Side-chain swaps in a minibinder for a gamma-glutamylcyclotransferase family protein

The target is a gamma-glutamylcyclotransferase family protein from Rhabditomorpha.

Target sequence: MGEKFKVFVYGTLKTGEPNYKVLSETDGEYRFISSGTTVEKFPLVVGTKYNIPFLLDDAGNGNNIEGEMYEVCEKKLKVLDELEAYPTLYDRKKVEIKLPSGTTETAFIYLLKSWRPDLLSTSSEMMTNYSSLGAHGRPYVDSENLTNENEMYEAM

Starting binder sequence: RRRRRSYSRRRRLRLLFHRFLIFLQVQYDLDDEEEEELREEFEEALKNGDDDELEDRYYYFFSRYFP

Co-folded model of the target and the binder:
């Protein structure tokens, strides 16, 4: 029997966001369950020159965060752990998610576990819902775009 | 031996290098000059290495920062 895990995504892995292809195109099973909102508040900002959405492990501050809940098999969970560089960059924790149905479900979420003191002062304002092309004006800088830049230069 | 198209080894290494740079930026305030030096070193390794050498360099390159 294959174990399944619920994972809540709030950033670039969401439907229509730049890294959804990692969820949809890598090995392992995944299934969209529902949109949802975190029961606890967290800071969600866009930071660094690569415009990365960071959810900070600072519960009680910021906003209730909108996102998407997926069910994934163990193989897919390992893919997500690698993408998020868990446990070195991000931590993975279980949190409660309020669904549109009114029910609350537990899911894994990836949070930035530590950061230098001035990260927030150089980041966007805290938000409730991330989009790469959102009002913060800081579109996500994809690693493939950096590779494509080199390819464009060579093709000249 | 069979080649896979959805994640090339080089594309995967570029993604992991990007995560490494993010880690440095959030933990150590990596400046633009330091980042450029790391990027040049990484891109040179990609240009000049074969796939097996890239795996070794990738592991060595990141292990200095992820104990």
């Amino acid at each position: 029997m294959g174990e399944k895990f619920k994972v809540f995504v709030y950033g670039t892995l969401k439907t229509g966001e730049p890294n959804y292809k990692v969820l949809s195109e890598t090995d392992g099973e995944y299934r969209f369950i529902s949109s949802g909102t975190t029961v606890e508040k967290f800071p969600l900002v866009v930071g660094t020159k690569y415009n990365i959405p960071f959810l900070l492990d600072d519960a009680g501050n910021g906003n209730n965060i909108e996102g998407e809940m997926y069910e994934v098999c163990e193989k897919k969970l390992k893919v997500l752990d690698e993408l998020e560089a868990y446990p070195t960059l991000y931590d993975r924790k279980k949190v409660e998610i309020k669904l549109p149905s009114g029910t609350t479900e537990t899911a894994f979420i990836y949070l930035l576990k530590s950061w230098r003191p001035d990260l927030l002062s150089t980041s966007s304002e805290m938000m409730t819902n991330y989009s790469s092309l959102g009002a913060h004006g800081r579109p996500y800088v994809d690693s493939e775009n950096l590779t494509n830049e080199n390819e464009m230069y060579e093709a000249m | 031996r069979r080649r896979r198209r959805s994640y090339s080894r080089r594309r995967r290494l570029r993604l992991l290098f990007h995560r490494f740079l993010i880690f440095l930026q959030v933990q150590y305030d990596l400046d633009d000059e330091e980042e450029e030096e790391l990027r040049e070193e990484f891109e040179e390794a990609l240009k000049n290495g074969d796939d097996d050498e890239l795996e070794d360099r990738y592991y060595y390159f990141f292990s200095r920062y992820f104990p």

All structures and outcomes described here are model predictions, and none has been tested by experiment.

1. R19L and E35N leave the binder about equal in predicted potency to the incumbent, the best design so far and here the starting one. L19 still rests on the target's L83 but cannot donate arginine's backbone hydrogen bond, and N35 loses the bonds to the target's K49 and Y50. The pose shifts, bringing binder residues 14 to 16 onto the target, which may compensate. Neither swap is kept.

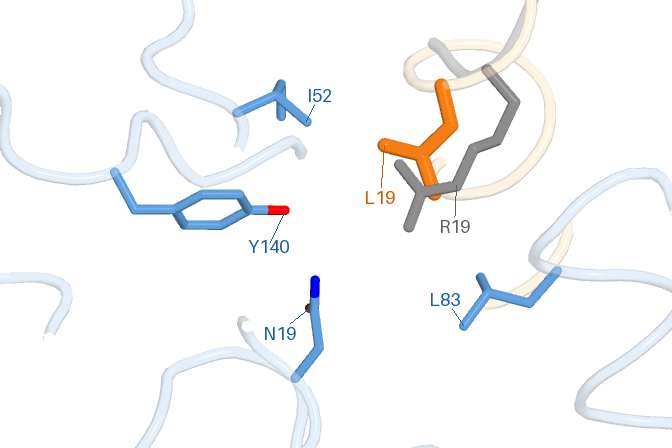
R19L near the target's N19, I52, L83 and Y140, with the old side chain gray, the new one orange and target residues blue. Dashes in these pictures mark polar contacts in a single prediction; only those that persist from model to model count as bonds in the text.

2. The S6G, E43N variant is expected to bind about as well as the incumbent. Neither position had a steady contact, and the replacements only graze the target, G6 at E25 and N43 at L146 and T147. A shift in pose trades contacts elsewhere, and the incumbent stands.

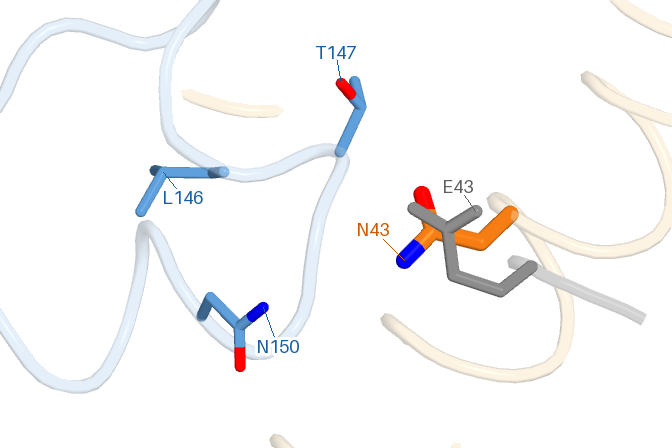
E43N beside the target's L146, T147 and N150.

3. With R11L and L15Q, predicted binding stays put. Position 11 skims the target's E144 before and after, while Q15 newly leans on it, and the binder's H18 gains a hydrogen bond to the target's S143. These additions seem to count for little and are not retained.

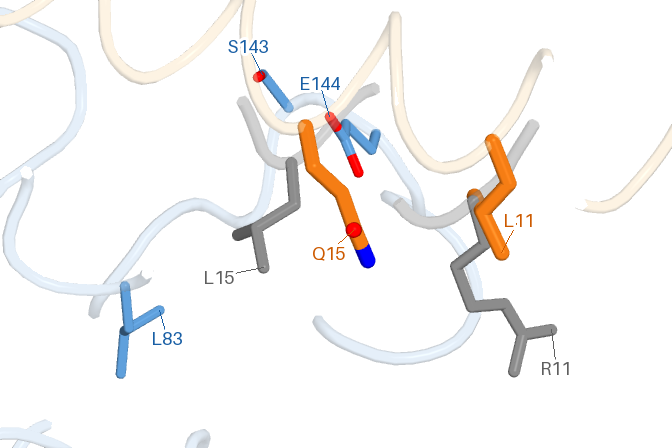
L15Q and R11L with the target's L83, S143 and E144.

4. R19E and I22A render the binder more potent in the prediction. E19 gives up arginine's hold on the target's L83 and makes only glancing contacts. Where I22 lay against the target's F54 and L89, the smaller A22 meets I52. The pose shifts, and the binder's Y7 settles on the target's K21, V22 and E25. Less bulk at 22 may let the first helix seat better, though neither swap is tested alone. This variant becomes the incumbent.

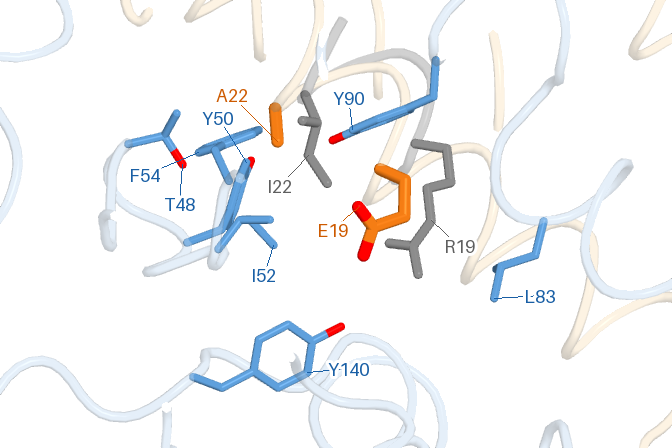
R19E and I22A among the target's T48, Y50, I52, F54, L83, Y90 and Y140.

5. The L15D, H18Y variant is expected to bind less tightly than the incumbent. L15 covered the target's N19 and L83; D15 instead hydrogen-bonds to S143 and brings its negative charge near D142. H18 fitted among the target's Y50, Y140, V141 and S143, bonding to the V141 backbone, whereas the larger Y18 retains only Y50. Repulsion and lost fit could both contribute, and the pair is discarded.

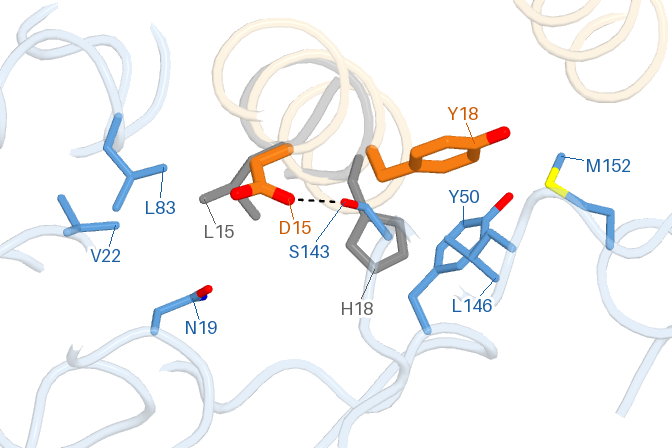
H18Y and L15D with the target's N19, V22, Y50, L83, S143, L146 and M152.

6. With L15V, L21I, A22S and F66L, predicted binding goes down. The variant cannot be placed reliably, so only the old contacts are known: L15 on the target's N19 and L83, L21 on Y50, A22 on I52, and F66 on T88 and L89. All were made by nonpolar side chains, and shrinking, reshaping or adding polarity to them together may loosen the fit. None is kept.

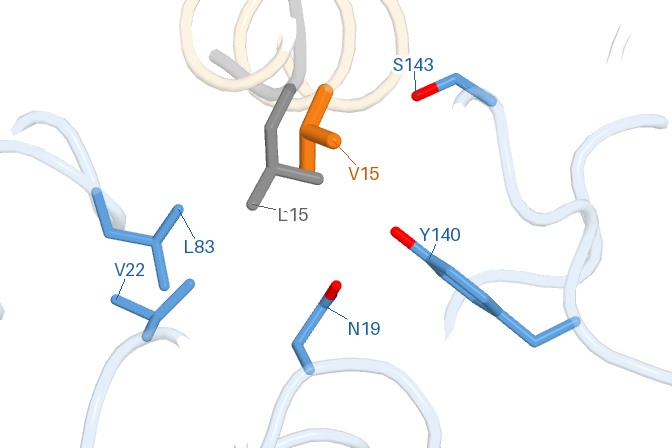
L15V near the target's N19, V22, L83, Y140 and S143.

7. A22L and D32H render the binder far less potent in the prediction. No dependable pose emerges. Leucine may crowd the spot where A22 met the target's I52, consistent with trial 4, but histidine also removes the charge with which D32 paired with the target's K49. The two effects cannot be separated, and the incumbent remains.

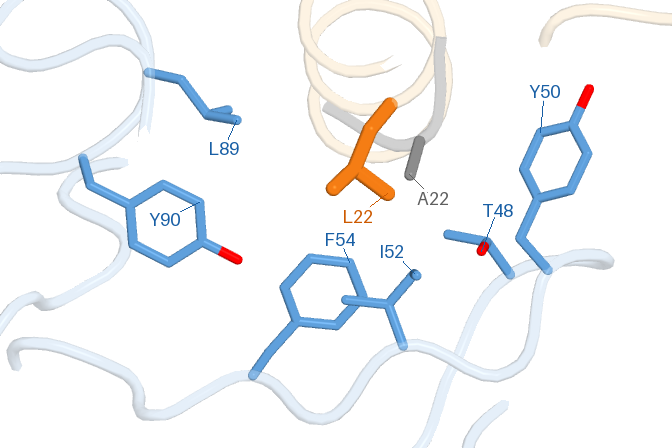
A22L among the target's T48, Y50, I52, F54, L89 and Y90.

8. The L15A, L21V, V26G, E35I variant is expected to bind far less tightly than the incumbent. Its position on the target is uncertain. V26 sat against the target's F54, L112 and L119 and shared a backbone hydrogen bond with R116; glycine offers no side chain and tends to destabilize helices. The other swaps trim two contacting leucines and remove the glutamate that bonded to the target's K49 and Y50. The loss may be cumulative, and all four are dropped.

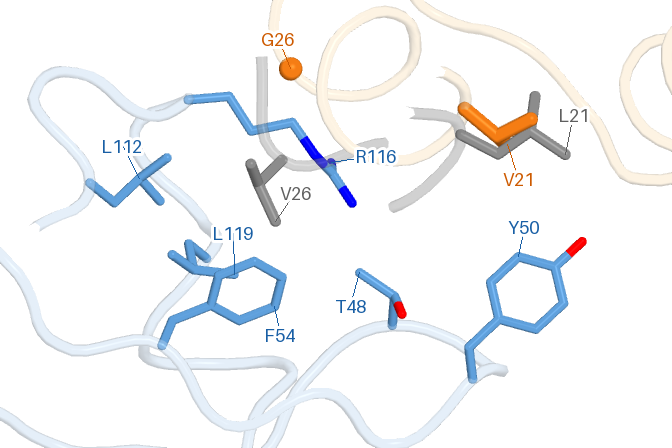
V26G and L21V laid onto the earlier design's pose, with the target's T48, Y50, F54, L112, R116 and L119.

9. With L16W, A22S, F23W and V26E, predicted binding falls steeply. Again no pose is trustworthy. Tryptophan may be too large where L16 met the target's L83, or where F23 met L89 and L112. S22 and E26 meanwhile put a hydroxyl and a charge against nonpolar surface. No single cause can be assigned, and the incumbent holds.

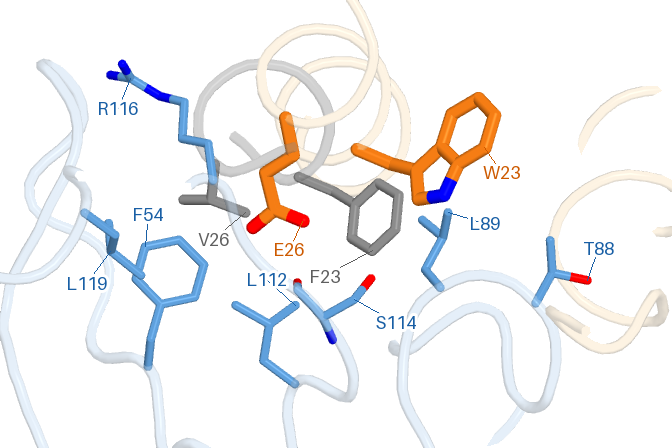
V26E and F23W laid onto the earlier design's pose, with the target's F54, T88, L89, L112, S114, R116 and L119.

10. V26E and D32E render the binder far less potent in the prediction. The complex is poorly defined. D32E preserves the charge that paired with the target's K49, so suspicion falls mainly on V26E, shared with trial 9: burying a carboxylate against the target's F54, L112 and L119 would be costly. Both swaps are set aside.

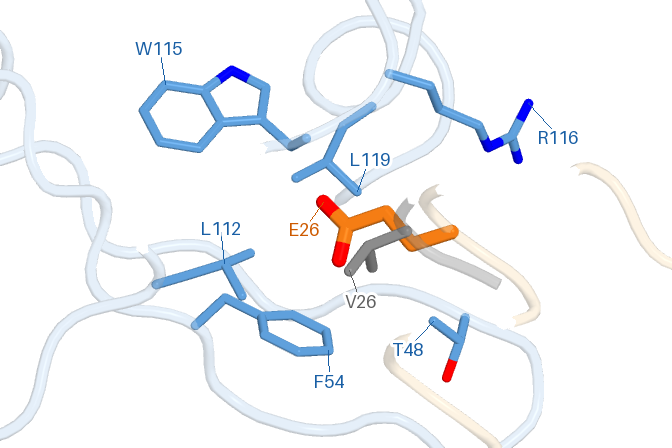
V26E laid onto the earlier design's pose, with the target's T48, F54, L112, W115, R116 and L119.

11. The R14I, H18G, F23M, E35S variant is expected to bind less tightly than the incumbent. Its placement is doubtful, but the swaps remove the side chains that formed salt bridges from R14 to the target's E151 and from E35 to K49, along with the rings of H18 and F23. Since E35N was tolerated in trial 1, the rings may matter more. Nothing is carried forward.

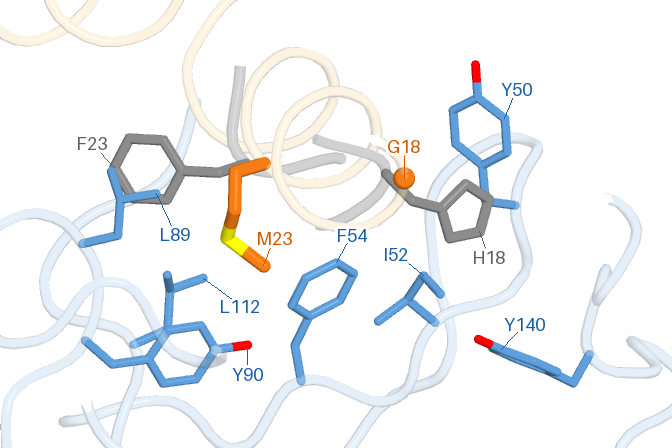
H18G and F23M with the target's Y50, I52, F54, L89, Y90, L112 and Y140.

12. With Y7D, L16F, E19D and R39F, predicted binding declines. No reliable structure shows why. Y7 lay across the target's K21, V22, E25 and T26, a surface aspartate could hardly cover, and F39 cannot reproduce arginine's hydrogen bond to the target's Y50. L16F adds bulk near the target's L83, while E19D shortens a weakly engaged residue. The incumbent is unchanged.

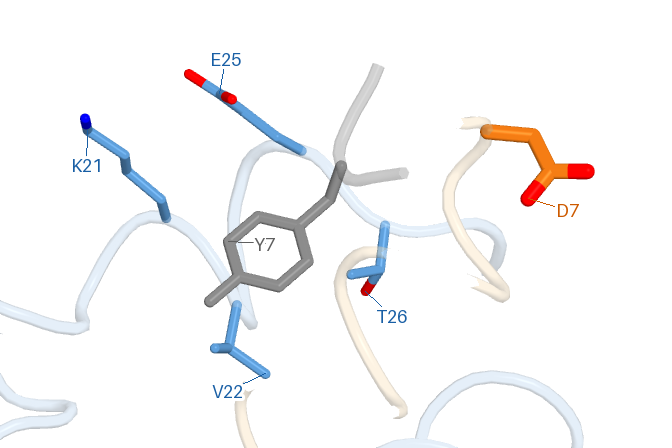
Y7D laid onto the earlier design's pose, with the target's K21, V22, E25 and T26.

13. R12F, Q27I, E40R and E43F render the binder far more potent in the prediction. F12 exchanges a salt bridge with the target's E82 for packing on V79, E82 and L83, while the binder's R9 and Y59 take up polar bonds to E82. F43, at a previously idle position, reaches the target's L146 and T147. I27 forfeits hydrogen bonds to the target's S114, and R40, like E40, makes no steady contact. The new aromatic packing is a plausible cause, although no swap is isolated. All four enter the incumbent.

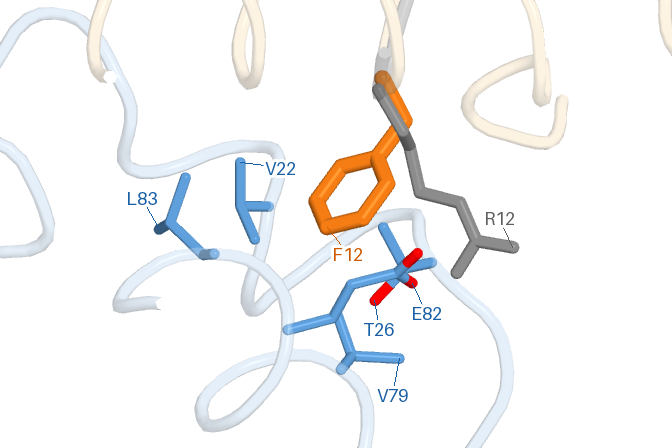
R12F beside the target's V22, T26, V79, E82 and L83.

14. The E19R, Q25H variant is expected to bind more tightly than the incumbent. E19 had been hydrogen-bonding to the target's Y140; the restored arginine lies on L83, bonds to its backbone and forms a salt bridge with E84. H25 keeps glutamine's contacts with the target's T48, K49 and R116 and adds Y50. Both are carried forward. Arginine's return suggests that the gain in trial 4 owed more to I22A than to R19E.

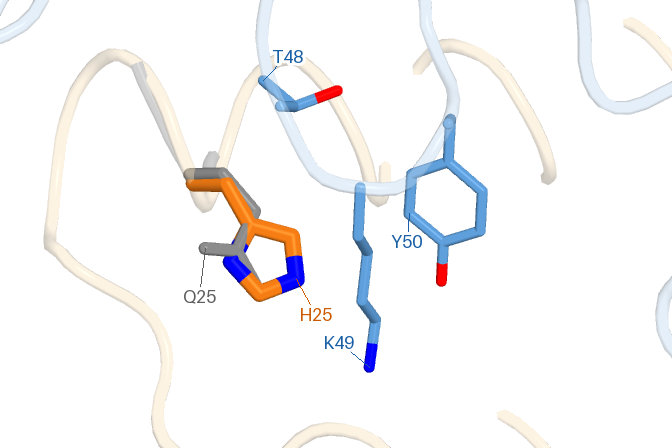
Q25H against the target's T48, K49 and Y50.

15. With F12I, I27V, K47R and Y59F, predicted binding drops sharply. I12 loses the ring's packing on the target's V79, E82 and L83, merely brushing T26 and E82, and F59 lacks the hydroxyl that bonded to E82. Positions 27 and 47 were marginal already. The damage therefore probably centres on the patch around the target's E82, supporting the reading of trial 13. The swaps are rejected.

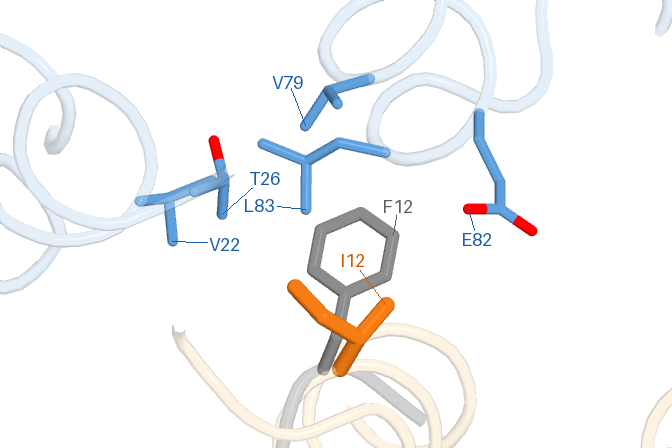
F12I beside the target's V22, T26, V79, E82 and L83.

16. V26A and D29G leave predicted potency about level with the incumbent's. A26 loses the target's W115 but still meets F54 and L119 and keeps the backbone bond to R116. Unlike glycine or glutamate, alanine supplies a nonpolar, helix-friendly methyl, which may suffice here. G29 surrenders the salt bridge to the target's R116 without evident cost. Neither is adopted.

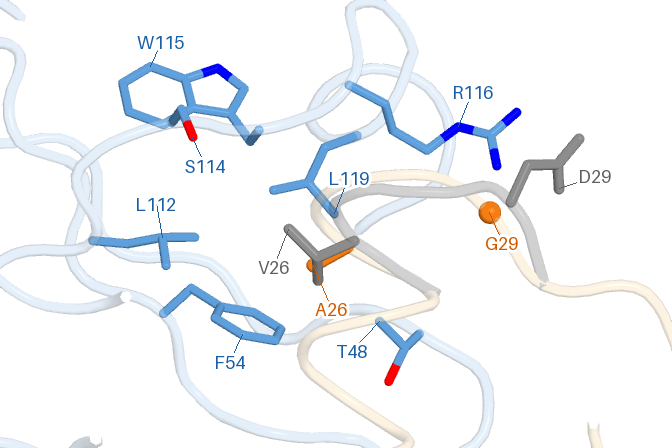
V26A and D29G with the target's T48, F54, L112, S114, W115, R116 and L119.

17. The R5K, F43Y variant is expected to bind about as well as the incumbent. K5, like arginine, only skirts the target's E25. The ring at 43, which in the incumbent rests on the target's M152, moves to T147, suggesting that this site accepts more than one arrangement. The incumbent stays.

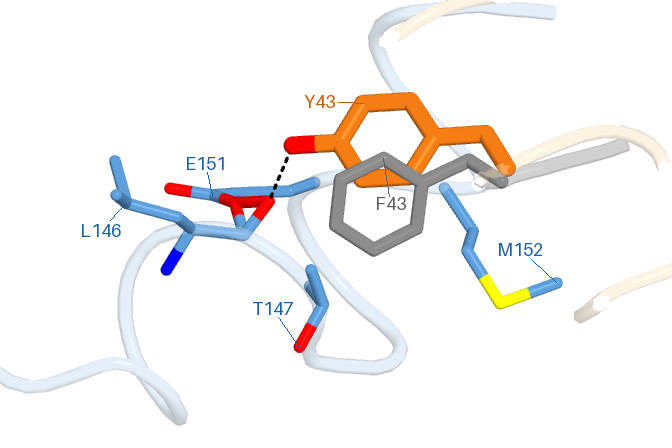
F43Y near the target's L146, T147, E151 and M152.

18. With R4Y, D29G, F43L and L46E, predicted binding is essentially unchanged. Position 4 remains out of steady contact, and G29 again loses the salt bridge to the target's R116. L43 leaves the target's M152 and only grazes L146 and N150, while E46 gains a hydrogen bond to N150. Unless that bond compensates, the ring at 43 contributes little, which again points to F12 in trial 13. These swaps are not kept.

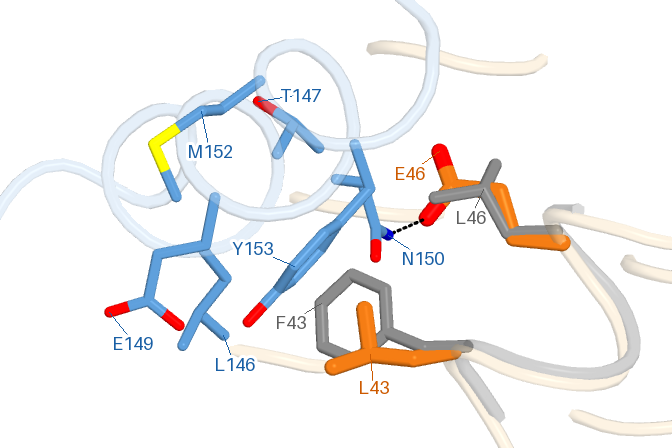
F43L and L46E with the target's L146, T147, E149, N150, M152 and Y153.

The best design overall is that of trial 14, which carries R12F, I22A, Q25H, Q27I, E40R and E43F, with the original R19 restored. It is predicted to bind far better than the starting design, through a confidently modelled interface.

Final binder sequence: RRRRRSYSRRRFLRLLFHRFLAFLHVIYDLDDEEEEELRREFFEALKNGDDDELEDRYYYFFSRYFP

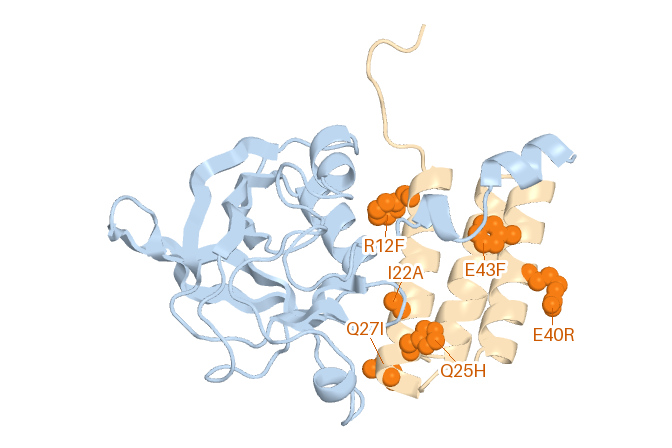
The final complex, with the target pale blue, the binder pale orange and side chains that differ from the start as orange spheres.

The predictions favor an interface carried by the binder's first helix, although paired and multiple swaps make each positional preference an inference. Around the target's V79, E82 and L83, they favor an aromatic ring at binder position 12, leucines at 15 and 16, and polar partners for E82 in the binder's R9 and Y59. Arginine at 19 reaches the target's L83 backbone and E84. Along the target's Y50, I52 and F54, the preferred binder residues are histidine at 18 and 25, leucine at 21, a small alanine at 22, phenylalanine at 23, and valine or alanine at 26. The binder's Y7, F62 and F66 add aromatic packing at the flanks.

The predictions disfavor charge or glycine at binder position 26, bulk at 22, an acid at 15 near the target's D142, and replacement of the rings at 12, 18 and 23. The binder's opening residues, position 43 and the salt bridge from D29 appear much more forgiving.